Student: The target is the flagellar biosynthesis protein FliT from Oxalobacteraceae, possibly just one domain: MTPQLELMECYEQIAPLTGRMLERARAGDWDALVILGQQFRSFVERLKGIELPAPLEPSQLMRKHNLLSRILADDAEIRDIVAPELAQLSSLLGNMHRQQHLNHAYGQ

The starting binder is this nanobody: EVQLVESGGGVVQPGGSLRLSCVASRITVSENRMAWYRQTPGNQRDWLATILPDGRTNYADSVKGRFTVSRDNAKNTVYLQMNSLRPEDTALYYCRDISKGYWGQGTLVTVSS

Predicted complex (target, then binder):
Amino acid sequence: MTPQLELMECYEQIAPLTGRMLERARAGDWDALVILGQQFRSFVERLKGIELPAPLEPSQLMRKHNLLSRILADDAEIRDIVAPELAQLSSLLGNMHRQQHLNHAYGQ
Amino acid sequence: EVQLVESGGGVVQPGGSLRLSCVASRITVSENRMAWYRQTPGNQRDWLATILPDGRTNYADSVKGRFTVSRDNAKNTVYLQMNSLRPEDTALYYCRDISKGYWGQGTLVTVSS
Repeated sequence: MTPQLELMECYEQIAPLTGRMLERARAGDWDALVILGQQFRSFVERLKGIELPAPLEPSQLMRKHNLLSRILADDAEIRDIVAPELAQLSSLLGNMHRQQHLNHAYGQ
Repeated sequence: EVQLVESGGGVVQPGGSLRLSCVASRITVSENRMAWYRQTPGNQRDWLATILPDGRTNYADSVKGRFTVSRDNAKNTVYLQMNSLRPEDTALYYCRDISKGYWGQGTLVTVSS
């Protein structure tokens, strides 16, 4: 497989994956979102490892731009949905740690 | 044993309305992420709507504006109000407790003239 084809196959796989990730985020299905996120990271690492010996053909470049636009829009919305949940979880964990520290300090 | 029991399915004409109910036992719907899904033969279950413990709701684009998820905490029941029904809404509808991973048995909705 040529590097150009391998790169295009990654984008073709990532775009529907981010769509499924967005659905899971909207549903509030965090466990499923984490599993899909692992697959997403795997594809991103594969993309980072592809070096193109020559530029993409014009039709491939146009397709890549279309796919990337979809991927970035999905990613932005996923981040907007997840960010408040992460902040709440982080605050809860901090409160739990403070409670345990206070209990320990006072001989609980 | 946790049980989620859906009801309210039936046959309705296009443009009609139905209200589905999901009565829960041994969980508290107001403390859990509760959702509705649907399934057509040969396909995966599609997410439709979620109601979060704090009352926020989210909807799939295909049903936004036509379906409304709600709950009655005193009856431990989650509802799906379905308006402006279309033939493509014909499916088996499931209630799900996302927090605990439980599914109901489903209730059939048929939209046909």

Where do they meet?

Tutor: At FliT's Gly28–Asp29 loop, the helical residues flanking it, and another helical stretch around Ile81 and Glu85. Numbering is sequential along each chain, not an antibody scheme. The structures and binding outcomes here are all computed, and none has been measured. Every change is in the nanobody, and each mutant is compared with the parent sequence, the best design so far.

Student: What does p.Thr50Tyr do? This CDR2 threonine rests against FliT's Ala27 and hydrogen-bonds to its backbone.

Tutor: The mutant scores far below the parent sequence, with no reliable binding pose. A bulky ring probably cannot fit where the small threonine reaches the backbone.

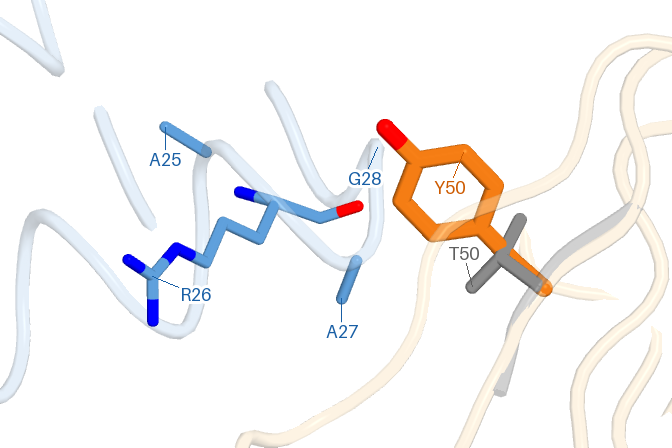
p.Thr50Tyr overlaid on the parent pose, with the old side chain gray, the new one orange and FliT's Ala25 to Gly28 blue. Dashes in these pictures mark polar contacts in a single prediction; a bond that most other predictions lack is treated as absent in the text.

Student: And p.Thr50Pro with p.Arg96Tyr? Arg96, in CDR3, forms a salt bridge with the target's Asp29.

Tutor: Computed binding goes down sharply, and the placement is uncertain. Proline lacks threonine's hydroxyl and tyrosine lacks arginine's charge, so either could be responsible.

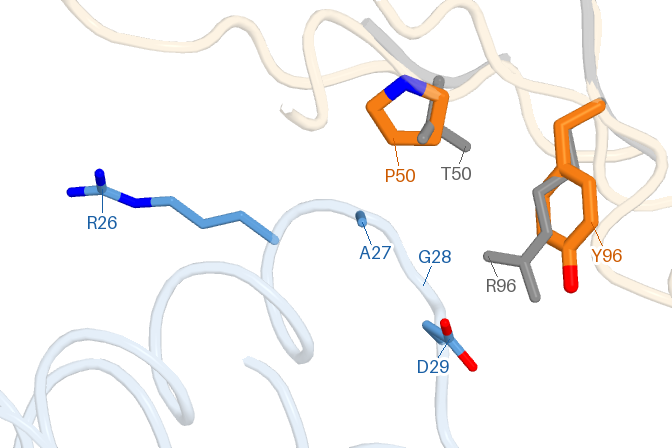
p.Thr50Pro and p.Arg96Tyr overlaid on the parent pose near FliT's Ala27 and Asp29.

Student: What about p.Pro53Thr with p.Ile98Phe? Pro53 in CDR2 has no consistent contact, while Ile98 in CDR3 leans on FliT's Asp29.

Tutor: Predicted affinity is higher, and this becomes the parent sequence. Thr53 hydrogen-bonds to the target's Glu85 through both side chain and backbone, and Phe98 covers Ala27, Gly28 and Asp29. The pose shifts: the nanobody's Arg56 gains hydrogen bonds to the backbone of Asp80 and Ile81, while its Asp61 loses a salt bridge with Arg26. Both the polar contacts and the broader packing may help.

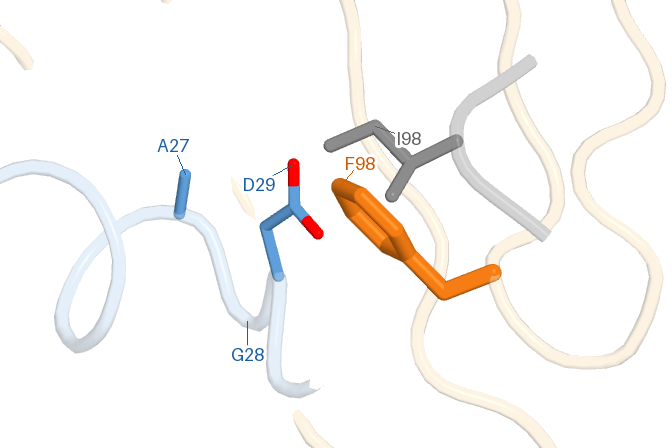
p.Ile98Phe beside FliT's Ala27, Gly28 and Asp29.

Student: How do p.Thr50Ile, p.Leu52Glu and p.Asp54Glu fare together in CDR2? Thr50 holds FliT's Ala27, Leu52 grazes Gly28, Trp30, Ile81 and Glu85, and Asp54 makes a backbone hydrogen bond to Glu85 despite their like charges.

Tutor: The modelled interface deteriorates severely, leaving no trustworthy pose. Losing the hydroxyl could explain it, as could adding negative charge near Glu85.

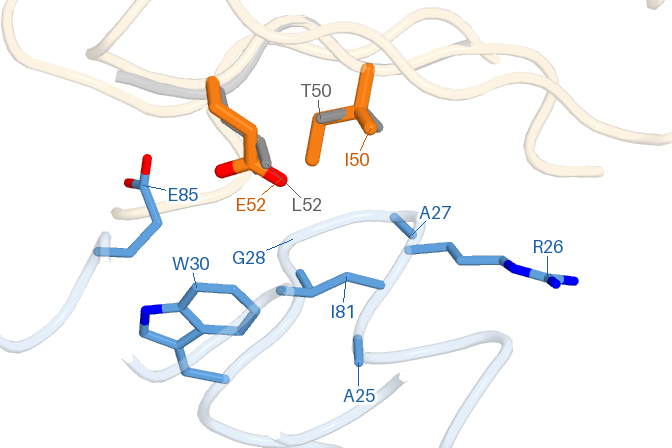
p.Thr50Ile and p.Leu52Glu overlaid on the parent pose near FliT's Ala27, Trp30, Ile81 and Glu85.

Student: What happens with p.Thr28Asp, p.Leu52Tyr and p.Asn58Tyr? Thr28 in CDR1 has no regular partner, Leu52 makes those glancing contacts, and Asn58 in CDR2 touches FliT's Arg26 and hydrogen-bonds to its backbone.

Tutor: Computed binding goes up, and all three enter the parent sequence. Tyr52 lies against the target's Gly28, Trp30, Ile81 and Glu85, hydrogen-bonding to Trp30 and the Ala25 backbone. Tyr58 packs against Arg26 and Ile81. The nanobody's Arg33 gains packing and a salt bridge with Glu85, while its Asp28 finds no steady partner. The rings plausibly fill the space between the helices better, though no change is isolated.

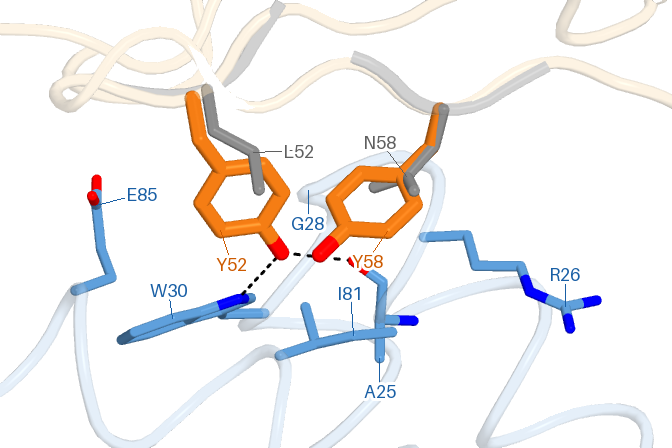
p.Leu52Tyr and p.Asn58Tyr among FliT's Ala25, Arg26, Trp30, Ile81 and Glu85.

Student: And p.Tyr58Gly, at the ring touching FliT's Arg26 and Ile81?

Tutor: It is predicted to be very damaging, and no dependable pose emerges. Glycine offers no side chain to pack there and may also loosen the strand.

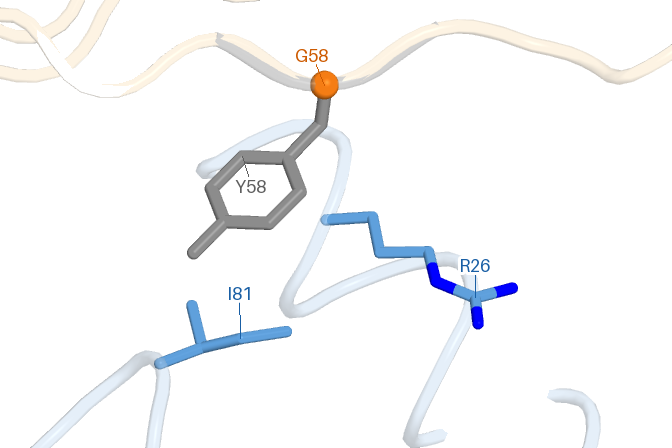
p.Tyr58Gly overlaid on the parent pose near FliT's Arg26 and Ile81.

Student: What of p.Tyr58Asp with p.Phe98Ile? Tyr58 spans the target's Arg26 and Ile81, and Phe98 covers Ala27 through Asp29.

Tutor: Predicted affinity is much lower, with no convincing placement. Aspartate might pair with Arg26, but is a poor neighbour for hydrophobic Ile81. The reversion at 98 may contribute too.

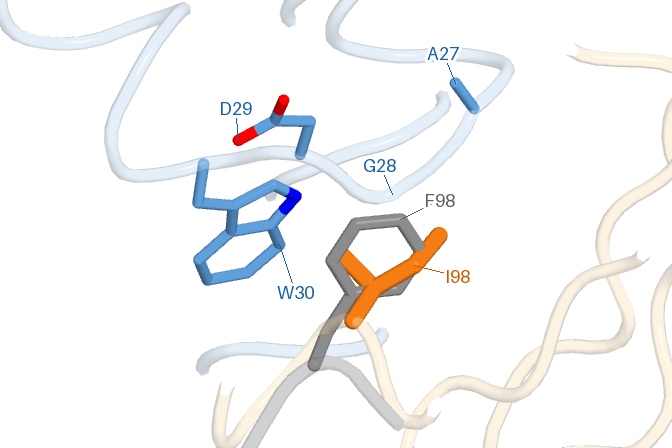
p.Phe98Ile overlaid on the parent pose beside FliT's Ala27 to Trp30.

Student: How about p.Arg33Asn in CDR1? The arginine hydrogen-bonds to FliT's Gly28 backbone, packs against Gly28, Trp30 and Glu85, and forms a salt bridge with Glu85.

Tutor: This scores well below the parent sequence, and its pose is unreliable. Asparagine is neutral and probably too short to link the loop with Glu85.

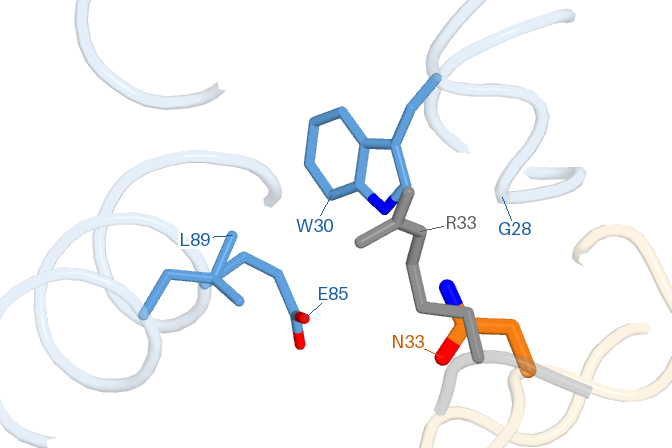
p.Arg33Asn near FliT's Gly28, Trp30 and Glu85.

Student: And p.Arg56Tyr with p.Arg96Lys? Arg56 in CDR2 hydrogen-bonds to FliT's Ile81 backbone and lies along Ile81 and Pro84. Arg96 pairs with Asp29.

Tutor: Computed binding drops steeply, without a credible pose. Lysine keeps the charge, which casts suspicion on the stiff ring at 56, but the two effects cannot be separated.

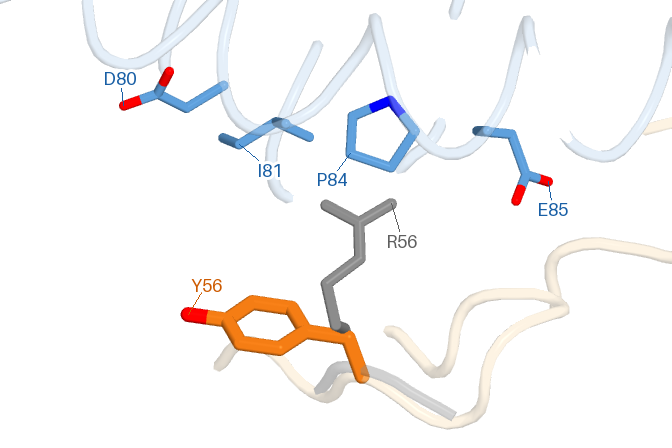
p.Arg56Tyr overlaid on the parent pose near FliT's Asp80, Ile81, Pro84 and Glu85.

Student: What do p.Thr50Val, p.Tyr52Ser and p.Thr53Tyr do together? Thr50 bonds to FliT's Ala27, Tyr52 sits between Trp30 and Ile81, and Thr53 holds Glu85.

Tutor: The modelled interface deteriorates greatly, and the nanobody has no clear position. Valine drops a hydroxyl, serine likely leaves a gap, and tyrosine may crowd Glu85. Any could be enough.

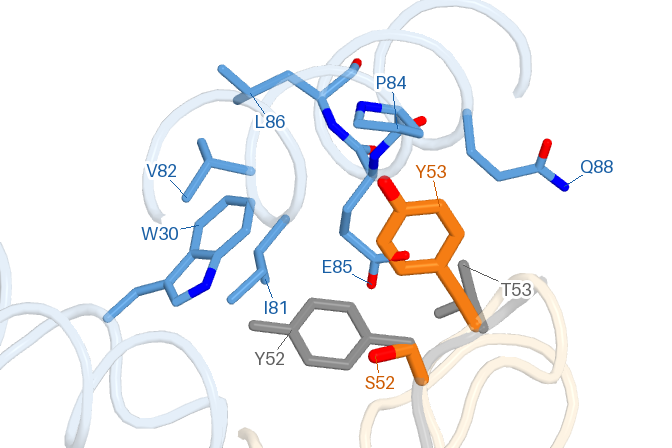
p.Tyr52Ser and p.Thr53Tyr overlaid on the parent pose near FliT's Trp30, Ile81 and Glu85.

Student: And p.Tyr52Asp with p.Tyr58Phe? Tyr52 hydrogen-bonds to the target's Ala25 and Trp30, and both rings touch Ile81.

Tutor: The pair is predicted to be highly damaging, with no reliable pose. Phenylalanine preserves the ring at 58, so the likelier cause is a short acid at 52, beside Glu85. That remains an inference.

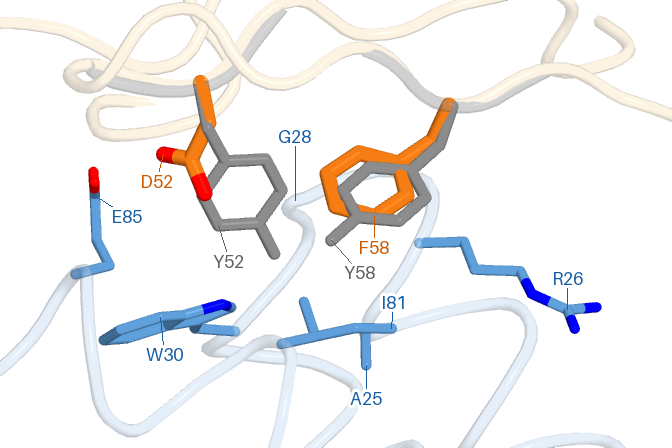
p.Tyr52Asp and p.Tyr58Phe overlaid on the parent pose near FliT's Arg26, Trp30, Ile81 and Glu85.

Student: What about p.Arg96Glu, at the salt bridge with FliT's Asp29?

Tutor: Predicted affinity is far lower. Glu96 makes no lasting contact, plausibly because Asp29 repels it. The nanobody's Arg33 also loses the target's Glu85, which pairs with Arg56 instead, and Tyr52 trades packing on Gly28 for a backbone hydrogen bond.

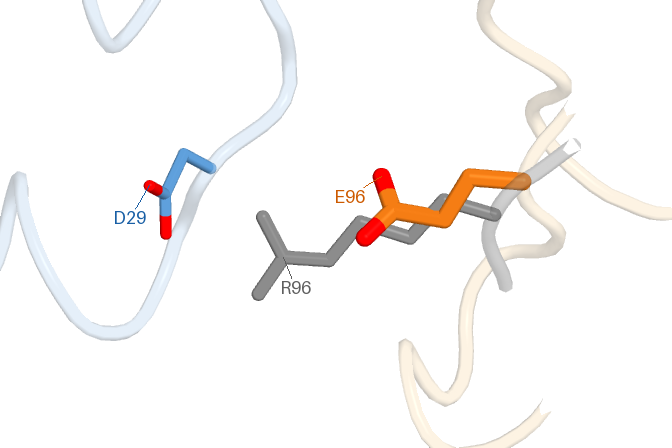
p.Arg96Glu with FliT's Asp29.

Student: And p.Arg96Gln, at that same salt bridge?

Tutor: It scores below the parent sequence, though less drastically. Gln96 has no steady partner either. The nanobody's Thr53 loses its backbone hydrogen bond to Glu85, while framework Tyr37 gains a hydrogen bond to FliT's Arg24. A neutral residue presumably forfeits the attraction without adding repulsion.

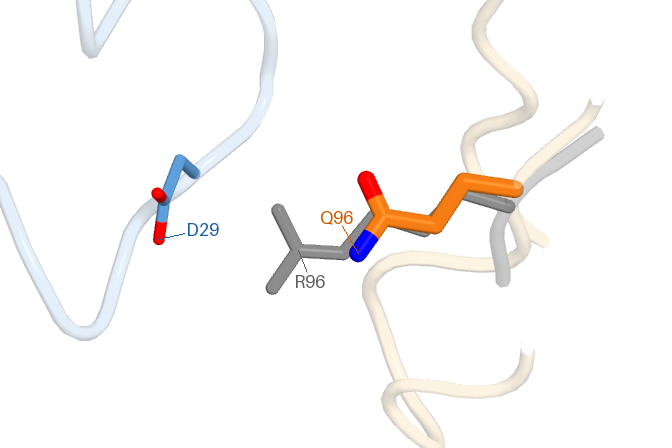
p.Arg96Gln with FliT's Asp29.

Student: What does p.Thr50Val do alone, where threonine touches FliT's Ala27 and bonds to its backbone?

Tutor: Computed binding goes down heavily, and the pose becomes uncertain. Valine has nearly threonine's shape, so the hydroxyl seems to be what matters. This change alone could account for the earlier triple mutant containing it.

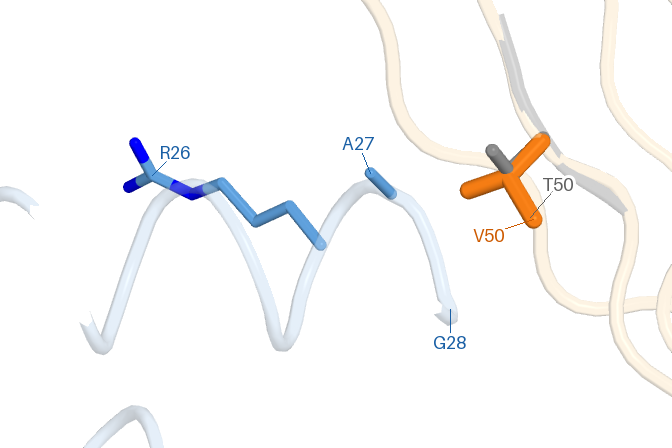
p.Thr50Val overlaid on the parent pose near FliT's Arg26, Ala27 and Gly28.

Student: And p.Phe98His, at the ring covering the target's Ala27, Gly28 and Asp29?

Tutor: It is predicted to be advantageous and joins the parent sequence. His98 packs against Gly28 and Asp29, and the nanobody's Tyr37 hydrogen-bonds to Arg24. However, Arg96 loses its salt bridge and Arg56 its packing on Ile81. A polar ring may suit the acidic loop, but the contacts don't clearly explain the gain.

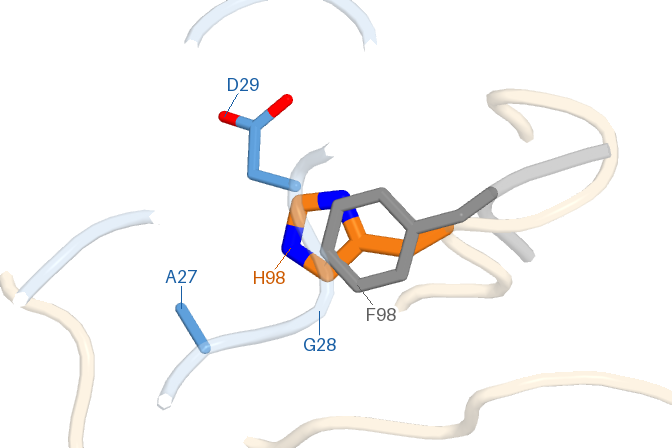
p.Phe98His beside FliT's Ala27, Gly28 and Asp29.

Student: How about p.Arg33Phe with p.His98Phe? Arg33 links FliT's Gly28, Trp30 and Glu85, and His98 rests on Gly28 and Asp29.

Tutor: The mutant scores far below the parent sequence, with no dependable pose. Phe98 docked well in the previous parent, which points to position 33. A ring there can supply neither the hydrogen bond nor the charge.

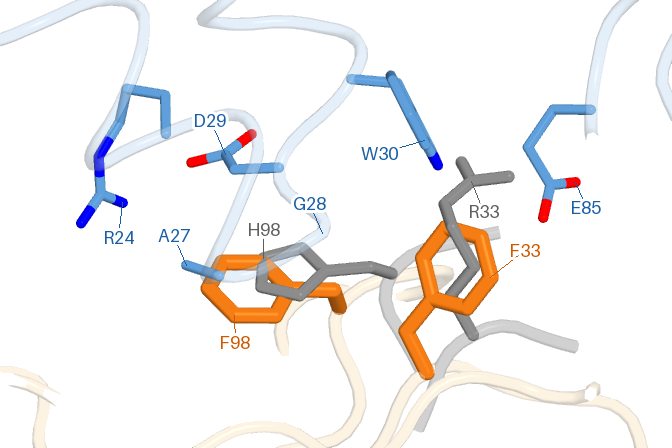
p.Arg33Phe and p.His98Phe near FliT's Gly28, Asp29, Trp30 and Glu85.

Student: And p.Arg56Pro? This arginine now hydrogen-bonds to the target's Ile81 backbone and touches Pro84.

Tutor: The modelled interface deteriorates markedly. The pose shifts, and Pro56 makes no consistent contact. Proline presumably lacks the reach and hydrogen-bond donors needed, and may distort CDR2.

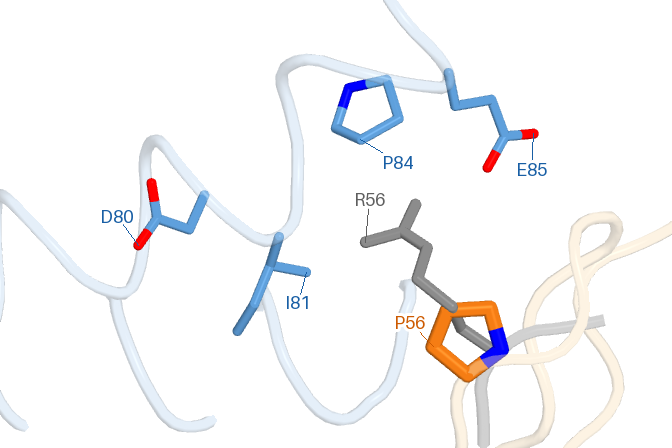
p.Arg56Pro near FliT's Asp80, Ile81, Pro84 and Glu85.

Student: What happens with p.Tyr52Leu, p.Thr53Pro and p.His98Ile? Tyr52 nestles by FliT's Trp30 and Ile81, Thr53 bonds to Glu85, and His98 lies on the loop.

Tutor: Predicted affinity is much lower, and no trustworthy pose remains. These are all starting residues, and restoring them removes the groups that hydrogen-bond to Ala25, Trp30 and Glu85. Tyr58 and Asp28 apparently cannot hold the interface without the other gains.

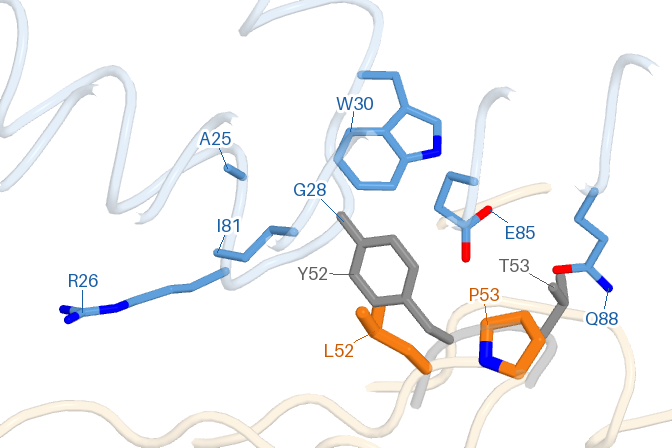
p.Tyr52Leu and p.Thr53Pro overlaid on the parent pose near FliT's Ala25, Trp30, Ile81 and Glu85.

Student: Which design is best overall?

Tutor: The one carrying p.Thr28Asp, p.Leu52Tyr, p.Pro53Thr, p.Asn58Tyr and p.Ile98His. It scores far above the start, with a confidently modelled interface: EVQLVESGGGVVQPGGSLRLSCVASRIDVSENRMAWYRQTPGNQRDWLATIYTDGRTYYADSVKGRFTVSRDNAKNTVYLQMNSLRPEDTALYYCRDHSKGYWGQGTLVTVSS

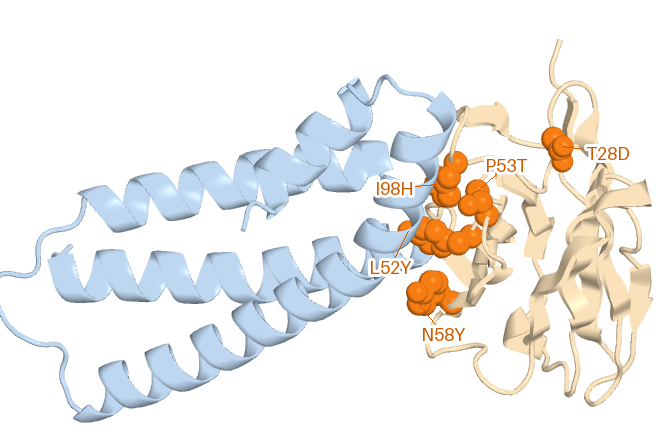
The whole final complex, with FliT pale blue, the nanobody pale orange and side chains that differ from the start as orange spheres.

Student: So what does this target want from a binder?

Tutor: The predictions favor hydrogen bonds to the exposed backbone around FliT's loop: a small hydroxyl at nanobody position 50 for Ala27, and arginine at 33 for Gly28, where it also pairs with Glu85. They favor tyrosines at 52 and 58 against Trp30, Ile81 and Arg26, and threonine at 53 for Glu85, although these arrived in combinations. Arg56 reaches the Ile81 backbone, histidine suits 98, and framework Trp47 and Tyr37, never varied, meet the helix before the loop. Arginine is preferred at 96, though its salt bridge is absent from the final model.

They disfavor losing the hydroxyl at 50, replacing Arg33 or Arg56, stripping the side chain from 58, and placing acids at 96 or, less certainly, 52, where they face the target's Asp29 and Glu85.